# Designing a minibinder against RNA 3'-terminal-phosphate cyclase

The target is RNA 3'-terminal-phosphate cyclase (ATP) from Chloroflexota.

Target sequence: MAGLKEDSRGELVRVSILSATARLPAHIRERQARRAVQRLEAAGIRCQTPEIVDAPSPGTGTAVFLRAEYESALAGFTGLGARGKPSEAVADEAVDAFLAHHRSGAPIDPHLADQLILPLALTSQPSVFTTSVVTQHLLTNAWVVQQFLDVDIRISGNEGSAGRVVIE

Starting binder: SDEVFYFLVSLIKIIVPDPKDKPFRDKMIEVLEQLNNSGKHSPDDLAYLFSLLITIYFAVKKR

Predicted complex (target, then binder):
């Protein structure tokens, strides 16, 4: 695995926020957006004016989606509403995930094998790496990526055990 | 459970509105539906998968 000293993703270019609710009062999506912006500003990060949306859905829902664009990479982070979860926590979930990613200095967290799949699949060269554990997230991530990219991703090892990932 | 799925589908349509991208958007929805119907994914997993789908879209169709 490559080291974390070099930032192959480049500089942060843009942060975009979508704050959305379905069948909930407008103040909820407004509070989510305001909280996300406040958190990013406290971290010294400017963002685009949030998009605040009343989404059409048969049921209730709330989410904050944050997209981080770097010179050579993209990353997305979602906080999702749940029973008993305050609006600010939905925003914090997305922002916390982004800040953890941003502060690592790498395109991906080196301890999360599933985060390697998309960046490696987007290159033209074969990749091989090992993981200490094959997780459901890793298996699902590989399957999802193959639905959109013309790559062959093979994972050897049983779920819960160490494994090897080959991307061609 | 279906409530989260429908909400995330509505967000996909808002984020990917361009008619030229309809086949890609339809595939995104199909993939999310298959994963939701499997019964194996918590709401937090679906949020992660939603972020992945949107990131793939921007990496492949937009930037």
């Amino acid at each position: 695995m490559a080291g974390l000293k070099e930032d192959s993703r480049g500089e942060l270019v843009r942060v975009s926020i979508l704050s959305a609710t379905a069948r909930l009062p407008a103040h909820i999506r407004e509070r989510q957006a305001r909280r996300a912006v406040q958190r990013l500003e406290a971290a010294g990060i400017r963002c685009q004016t949030p998009e605040i949306v009343d989404a059409p859905s048969p049921g209730t829902g709330t989410a904050v989606f944050l997209r981080a664009e770097y010179e050579s990479a993209l990353a997305g982070f979602t906080g999702l509403g749940a029973r008993g979860k305050p609006s600010e926590a939905v925003a914090d979930e997305a922002v916390d995930a982004f800040l953890a990613h941003h502060r690592s200095g790498a395109p991906i967290d080196p301890h999360l094998a599933d985060q390697l799949i998309l960046p490696l699949a987007l290159t033209s060269q074969p990749s091989v790496f090992t993981t200490s554990v094959v997780t459901q997230h890793l298996l699902t991530n590989a399957w999802v990526v193959q639905q959109f990219l013309d790559v062959d991703i093979r994972i050897s090892g049983n779920e819960g055990s160490a494994g090897r990932v080959v991307i061609e | 459970s279906d409530e989260v799925f429908y909400f995330l589908v509505s967000l996909i349509k808002i984020i990917v509105p361009d008619p030229k991208d309809k086949p890609f958007r339809d595939k995104m929805i199909e993939v999310l539906e298959q994963l939701n119907n499997s019964g194996k994914h918590s709401p937090d997993d679906l949020a992660y998968l939603f972020s992945l789908l949107i990131t793939i879209y921007f990496a492949v169709k937009k930037r």

All structures and outcomes here are computed predictions, untested in the lab.

## Pro17Gly

What does swapping the binder's proline 17 to glycine do? Predicted affinity rises, making this candidate the reference. Neither loop residue keeps a steady contact with the target, so the effect may be indirect, perhaps through a more flexible loop.

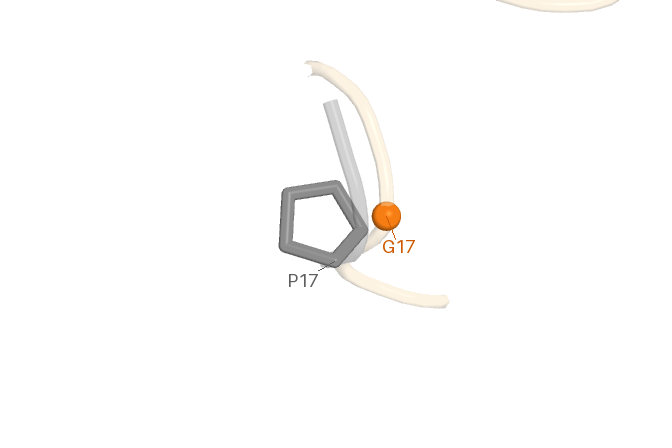
Pro17Gly, with no target residue near enough to draw; close-ups show old side chains gray, new ones orange and target residues blue. Throughout, dashed lines are the polar contacts of just the one model drawn; the text counts only contacts that most of the models share.

## Phe7Tyr, Leu49Gln, Leu52Ile

How do phenylalanine 7 to tyrosine, leucine 49 to glutamine and leucine 52 to isoleucine fare together? The candidate ranks far worse and is dropped. In the reference, Phe7 lies against the target's Ala20–Ala22 and Gly61–Ala63 strands, while the leucines meet its Thr140, Asn141 and Val144. No reliable complex emerges, so the culprit is unclear.

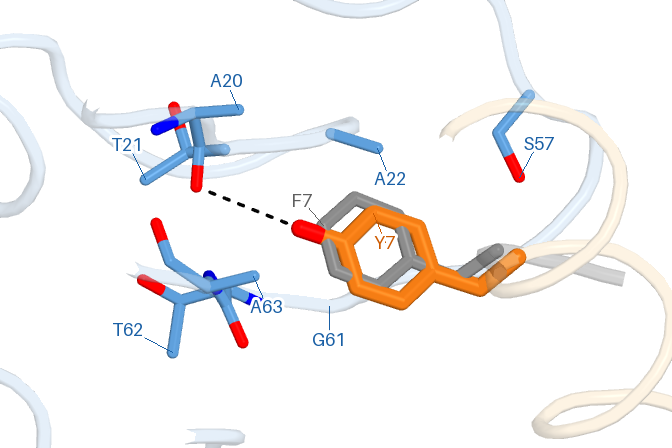
Phe7Tyr beside target Ala20–Ala22 and Gly61–Ala63.

## Glu3Ser, Leu35Tyr, Ile56Trp

What about glutamate 3 to serine, leucine 35 to tyrosine and isoleucine 56 to tryptophan? Predicted affinity holds about level, and the reference stays. Ser3 keeps a hydrogen bond to the target's Thr60 backbone, and Tyr35 leaves its Trp143. Trp56 trades target Val145 for Leu122 and Leu149, suggesting room in this greasy patch.

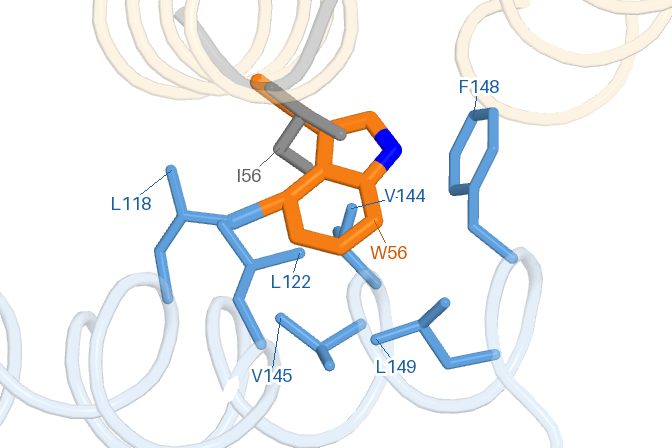
Ile56Trp among target Leu118, Leu122, Val145, Phe148 and Leu149.

## Glu3Asp

And glutamate 3 to aspartate? This is expected to be a stronger binder and becomes the reference. The shorter acid in the first helix loses the hydrogen bond to the target's Thr60 backbone and only grazes Gly59 and Thr60, so its contacts don't explain the gain.

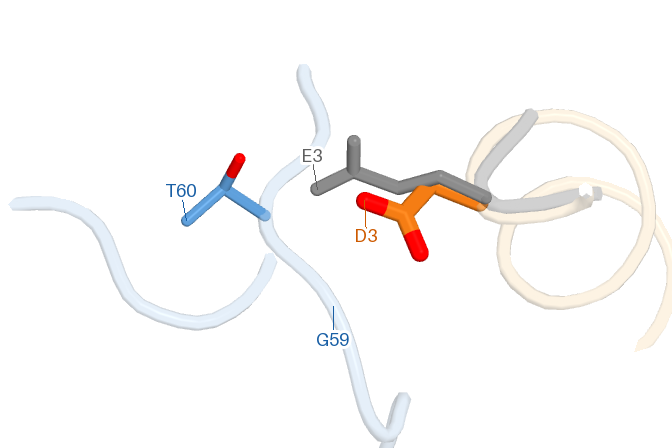
Glu3Asp near target Gly59 and Thr60.

## Ala59Glu

Does alanine 59 to glutamate matter? The ranking hardly moves, and the swap is set aside. Glu59, in the third helix, still touches the target's Leu122 and now reaches Leu74, hydrogen bonding to its backbone. The cost of putting a charge among leucines may offset that bond.

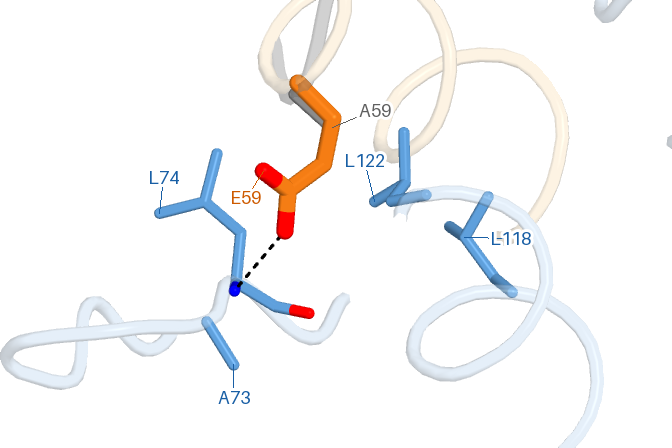
Ala59Glu near target Leu74 and Leu122.

## Phe7Met, Phe24Pro, Asp44Ser

What follows from phenylalanine 7 to methionine, phenylalanine 24 to proline and aspartate 44 to serine? Predicted affinity falls sharply, so none is kept. Met7 covers less of the target's strands, and Pro24 lets go of its Phe148. Ser44 removes a like charge near target Glu93, but losing both aromatic rings plausibly outweighs any relief.

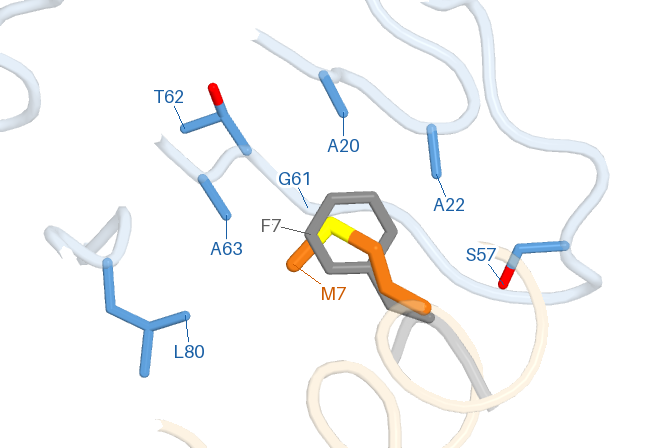
Phe7Met beside target Ala20, Ala22 and Gly61–Ala63.

## Phe58Trp

How does phenylalanine 58 to tryptophan compare? It ranks worse, and Phe58 stays. The larger ring still rests on the target's Arg67 and adds Phe65, while binder Lys27 stops packing against target Gln147. The extra bulk may shift how the binder sits.

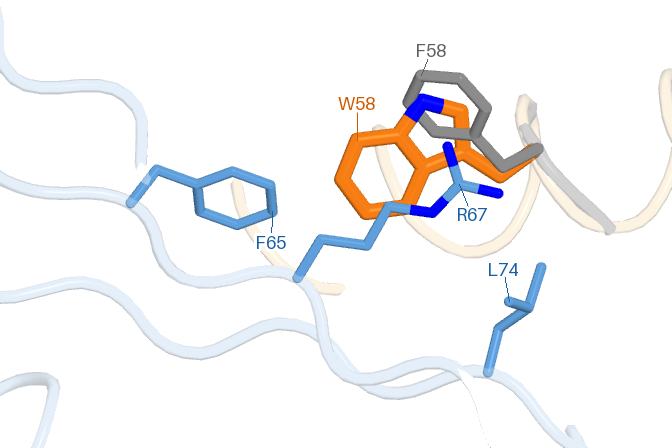
Phe58Trp beside target Phe65, Arg67 and Leu74.

## Arg25Ser, Tyr48Ser, Ala59Glu

What if arginine 25 to serine and tyrosine 48 to serine accompany alanine 59 to glutamate? Predicted affinity rises, and all three enter the reference. Glu59 again bonds to the target's Leu74 backbone. Position 25 has no steady partner before or after, and Ser48 gives up tyrosine's hydrogen bonds to target Asp114 and Asn141. Since Glu59 alone was neutral, one or both serines probably contribute, though the contacts don't show how.

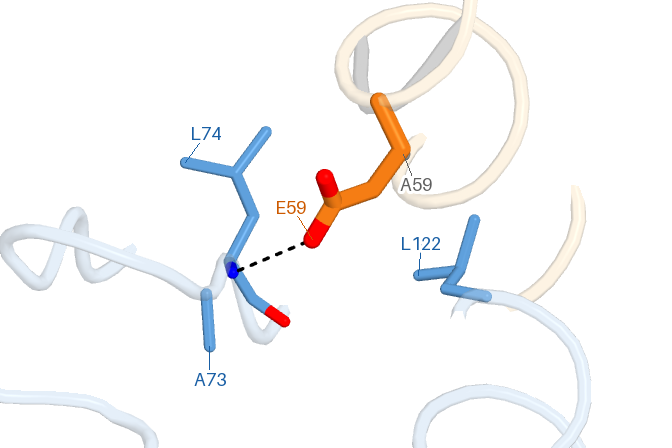
Ala59Glu near target Ala73, Leu74 and Leu122.

## Phe50Val, Thr55Leu, Lys62His

Where do phenylalanine 50 to valine, threonine 55 to leucine and lysine 62 to histidine lead? To a much weaker predicted binder, which is discarded. Val50 scarcely reaches the target's Phe65, and His62 loses an already faint contact. Leu55 touches more residues but cannot make threonine's hydrogen bond to the target's Gly76 backbone. Any of these could contribute.

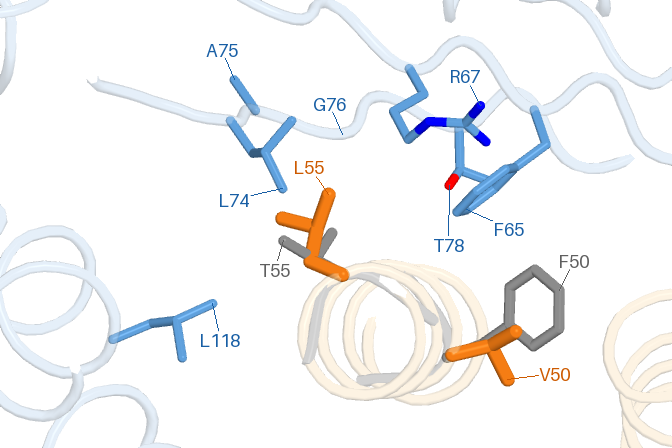
Thr55Leu and Phe50Val against target Phe65, Arg67 and Leu74–Gly76.

## Leu11Thr

What does leucine 11 to threonine change? Predicted affinity drops steeply, so leucine remains. Both first-helix side chains merely brush the target around Ala20 and Ala55, but binder Lys27 and Ser51 now lose hydrogen bonds to target Gln147 and Thr78. Leucine's greasy bulk may help hold the helices in place.

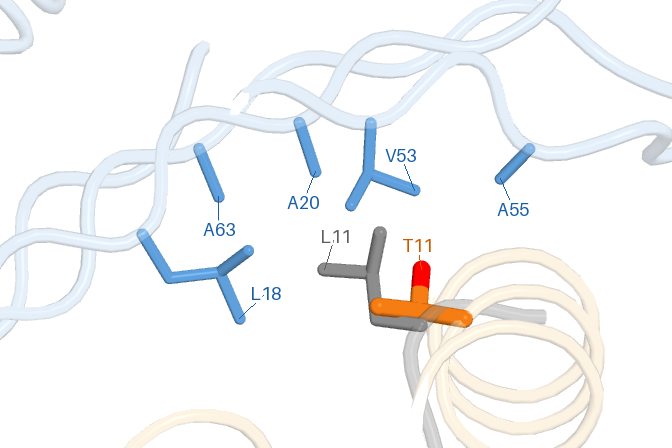
Leu11Thr near target Leu18, Ala20, Val53 and Ala55.

## Tyr6Asp

And tyrosine 6 to aspartate? The candidate ranks far worse and is not kept. Both residues touch the target's Pro58, but aromatic rings stack well on proline, and a small, charged side chain is probably a poor substitute.

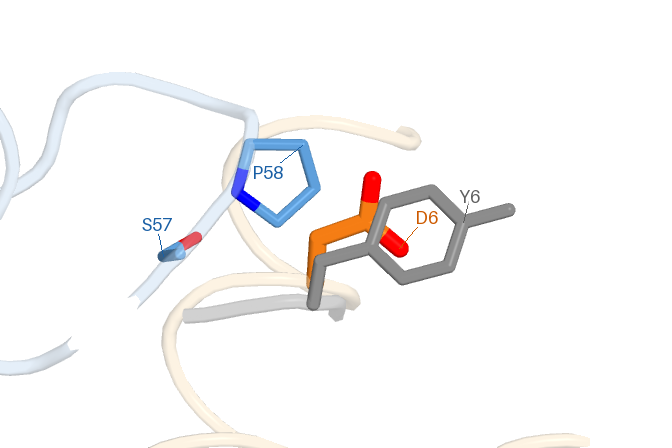
Tyr6Asp beside target Ser57 and Pro58.

## Ile14Val, Lys27Phe, Phe50Trp

How do isoleucine 14 to valine, lysine 27 to phenylalanine and phenylalanine 50 to tryptophan perform? Expected binding is far weaker, and the reference stands. There, Ile14 meets the target's Val53 and Ala55, Phe50 meets its Phe65, and Lys27 donates a hydrogen bond to its Gln147 backbone, which phenylalanine's ring cannot do. Without a dependable binding position, the effects can't be separated.

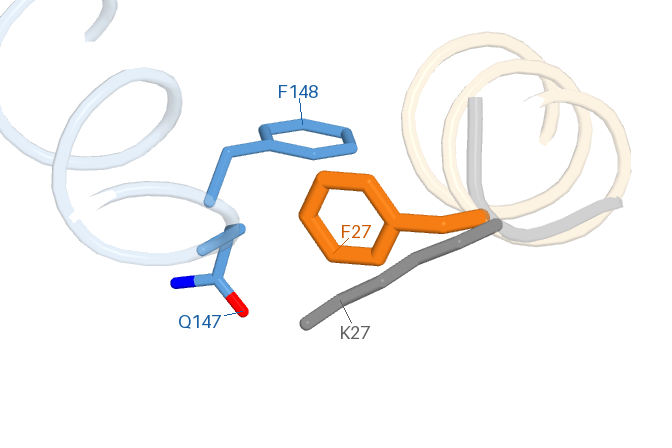
Lys27Phe, overlaid on the reference's pose, beside target Gln147 and Phe148.

## Leu11Arg, Leu52Met, Glu59Gly

What comes of leucine 11 to arginine, leucine 52 to methionine and glutamate 59 to glycine? Predicted affinity plunges, and all are dropped. The candidate's placement is too uncertain to read contacts. Arg11 brings charge to a nonpolar spot, Met52 replaces a leucine nestled against target Leu118, Asn141 and Val144, and Gly59 may loosen its helix.

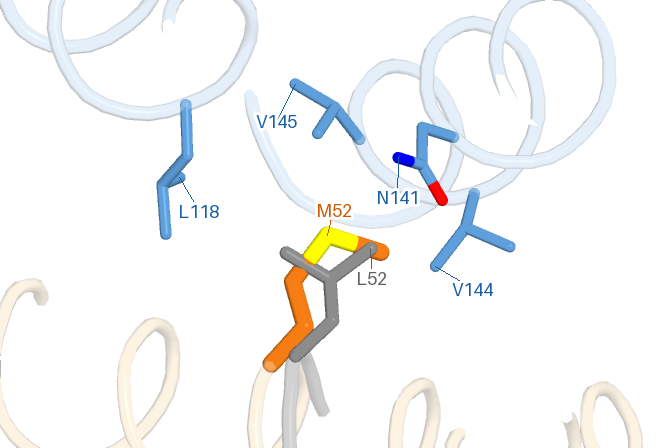
Leu52Met near target Leu118, Asn141, Val144 and Val145.

## Ser51Asp

What happens with serine 51 to aspartate? It ranks worse, so serine stays. From the third helix, Ser51 hydrogen bonds to both the backbone and side chain of the target's Thr78. Asp51 loses those bonds and only skims the strand, probably fitting less well than a small hydroxyl.

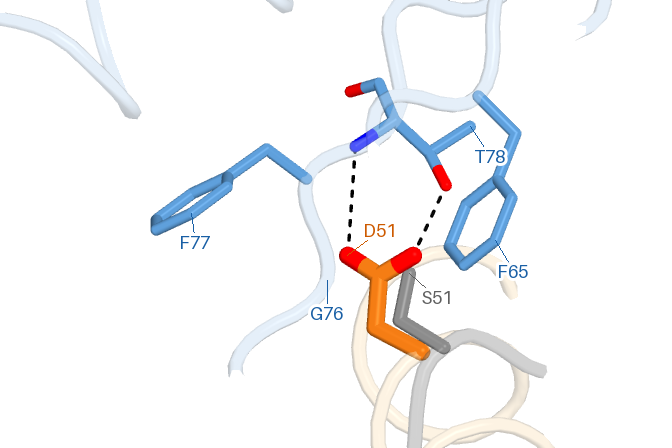
Ser51Asp beside target Phe65 and Gly76–Thr78.

## Ser51Asn

How about serine 51 to asparagine? Predicted affinity falls, and the reference is unchanged. Asn51 leaves the target's Thr78 for Phe65 and Arg67, bonding to the Leu66 backbone. Since a neutral amide also does worse, size and geometry seem to matter beyond charge.

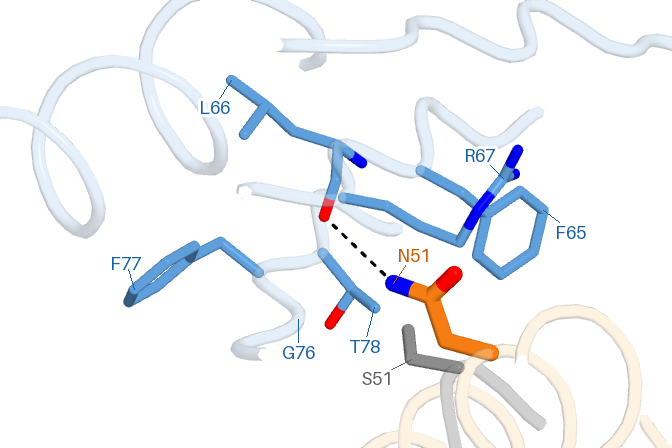
Ser51Asn among target Phe65–Arg67 and Gly76–Thr78.

## Ala47Gln

What is the effect of alanine 47 to glutamine? A far weaker binder is expected, and alanine is retained. Ala47 tucks against the target's Thr78 and Leu80. No trustworthy arrangement is found with glutamine, possibly because the longer polar chain has no room.

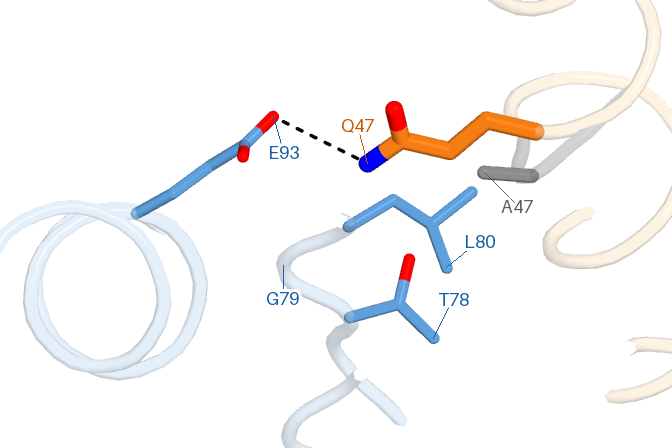
Ala47Gln near target Thr78, Gly79, Leu80 and Glu93.

## The resulting design

The best design carries Glu3Asp, Pro17Gly, Arg25Ser, Tyr48Ser and Ala59Glu. It ranks far better than the start, with a confidently predicted interface.

Final binder: SDDVFYFLVSLIKIIVGDPKDKPFSDKMIEVLEQLNNSGKHSPDDLASLFSLLITIYFEVKKR

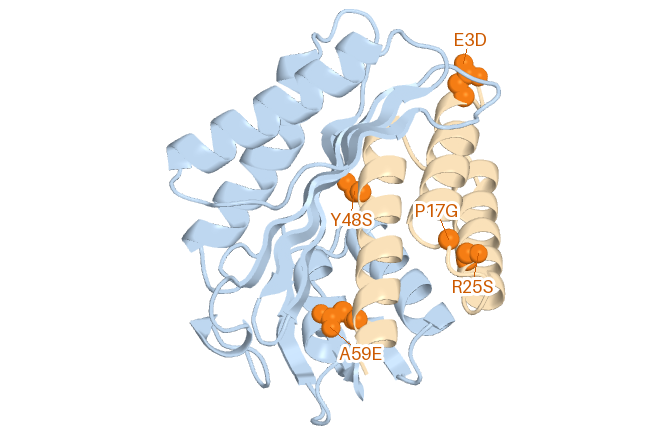
The final complex, with the target pale blue, the binder pale orange and changed side chains as orange spheres.

## What this target wants

The predictions favor a largely nonpolar binder face. In the first helix, that means aromatic Tyr6 on the target's Pro58, Phe7 across its strands, and leucine at 11. Binder Phe24, Met28, Val31, Leu52, Leu53 and Ile56 cover the target helix running from Trp143 to Phe148, while Phe50 and Phe58 meet target Phe65 and Arg67. Support for Phe7, Phe24, Phe50 and Leu52 comes only from combined swaps, and Met28, Val31 and Leu53 were never varied.

Along the target's Gly76–Leu80 strand, small binder residues are favored: Ala47 for a close fit, and Ser51 and probably Thr55 for hydrogen bonds. The predictions argue against enlarging 47, 51 or 58, or putting small polar residues at 6 or 11. Gains come at lightly engaged positions such as Asp3 and Gly17, and extra contacts alone do not ensure higher predicted affinity.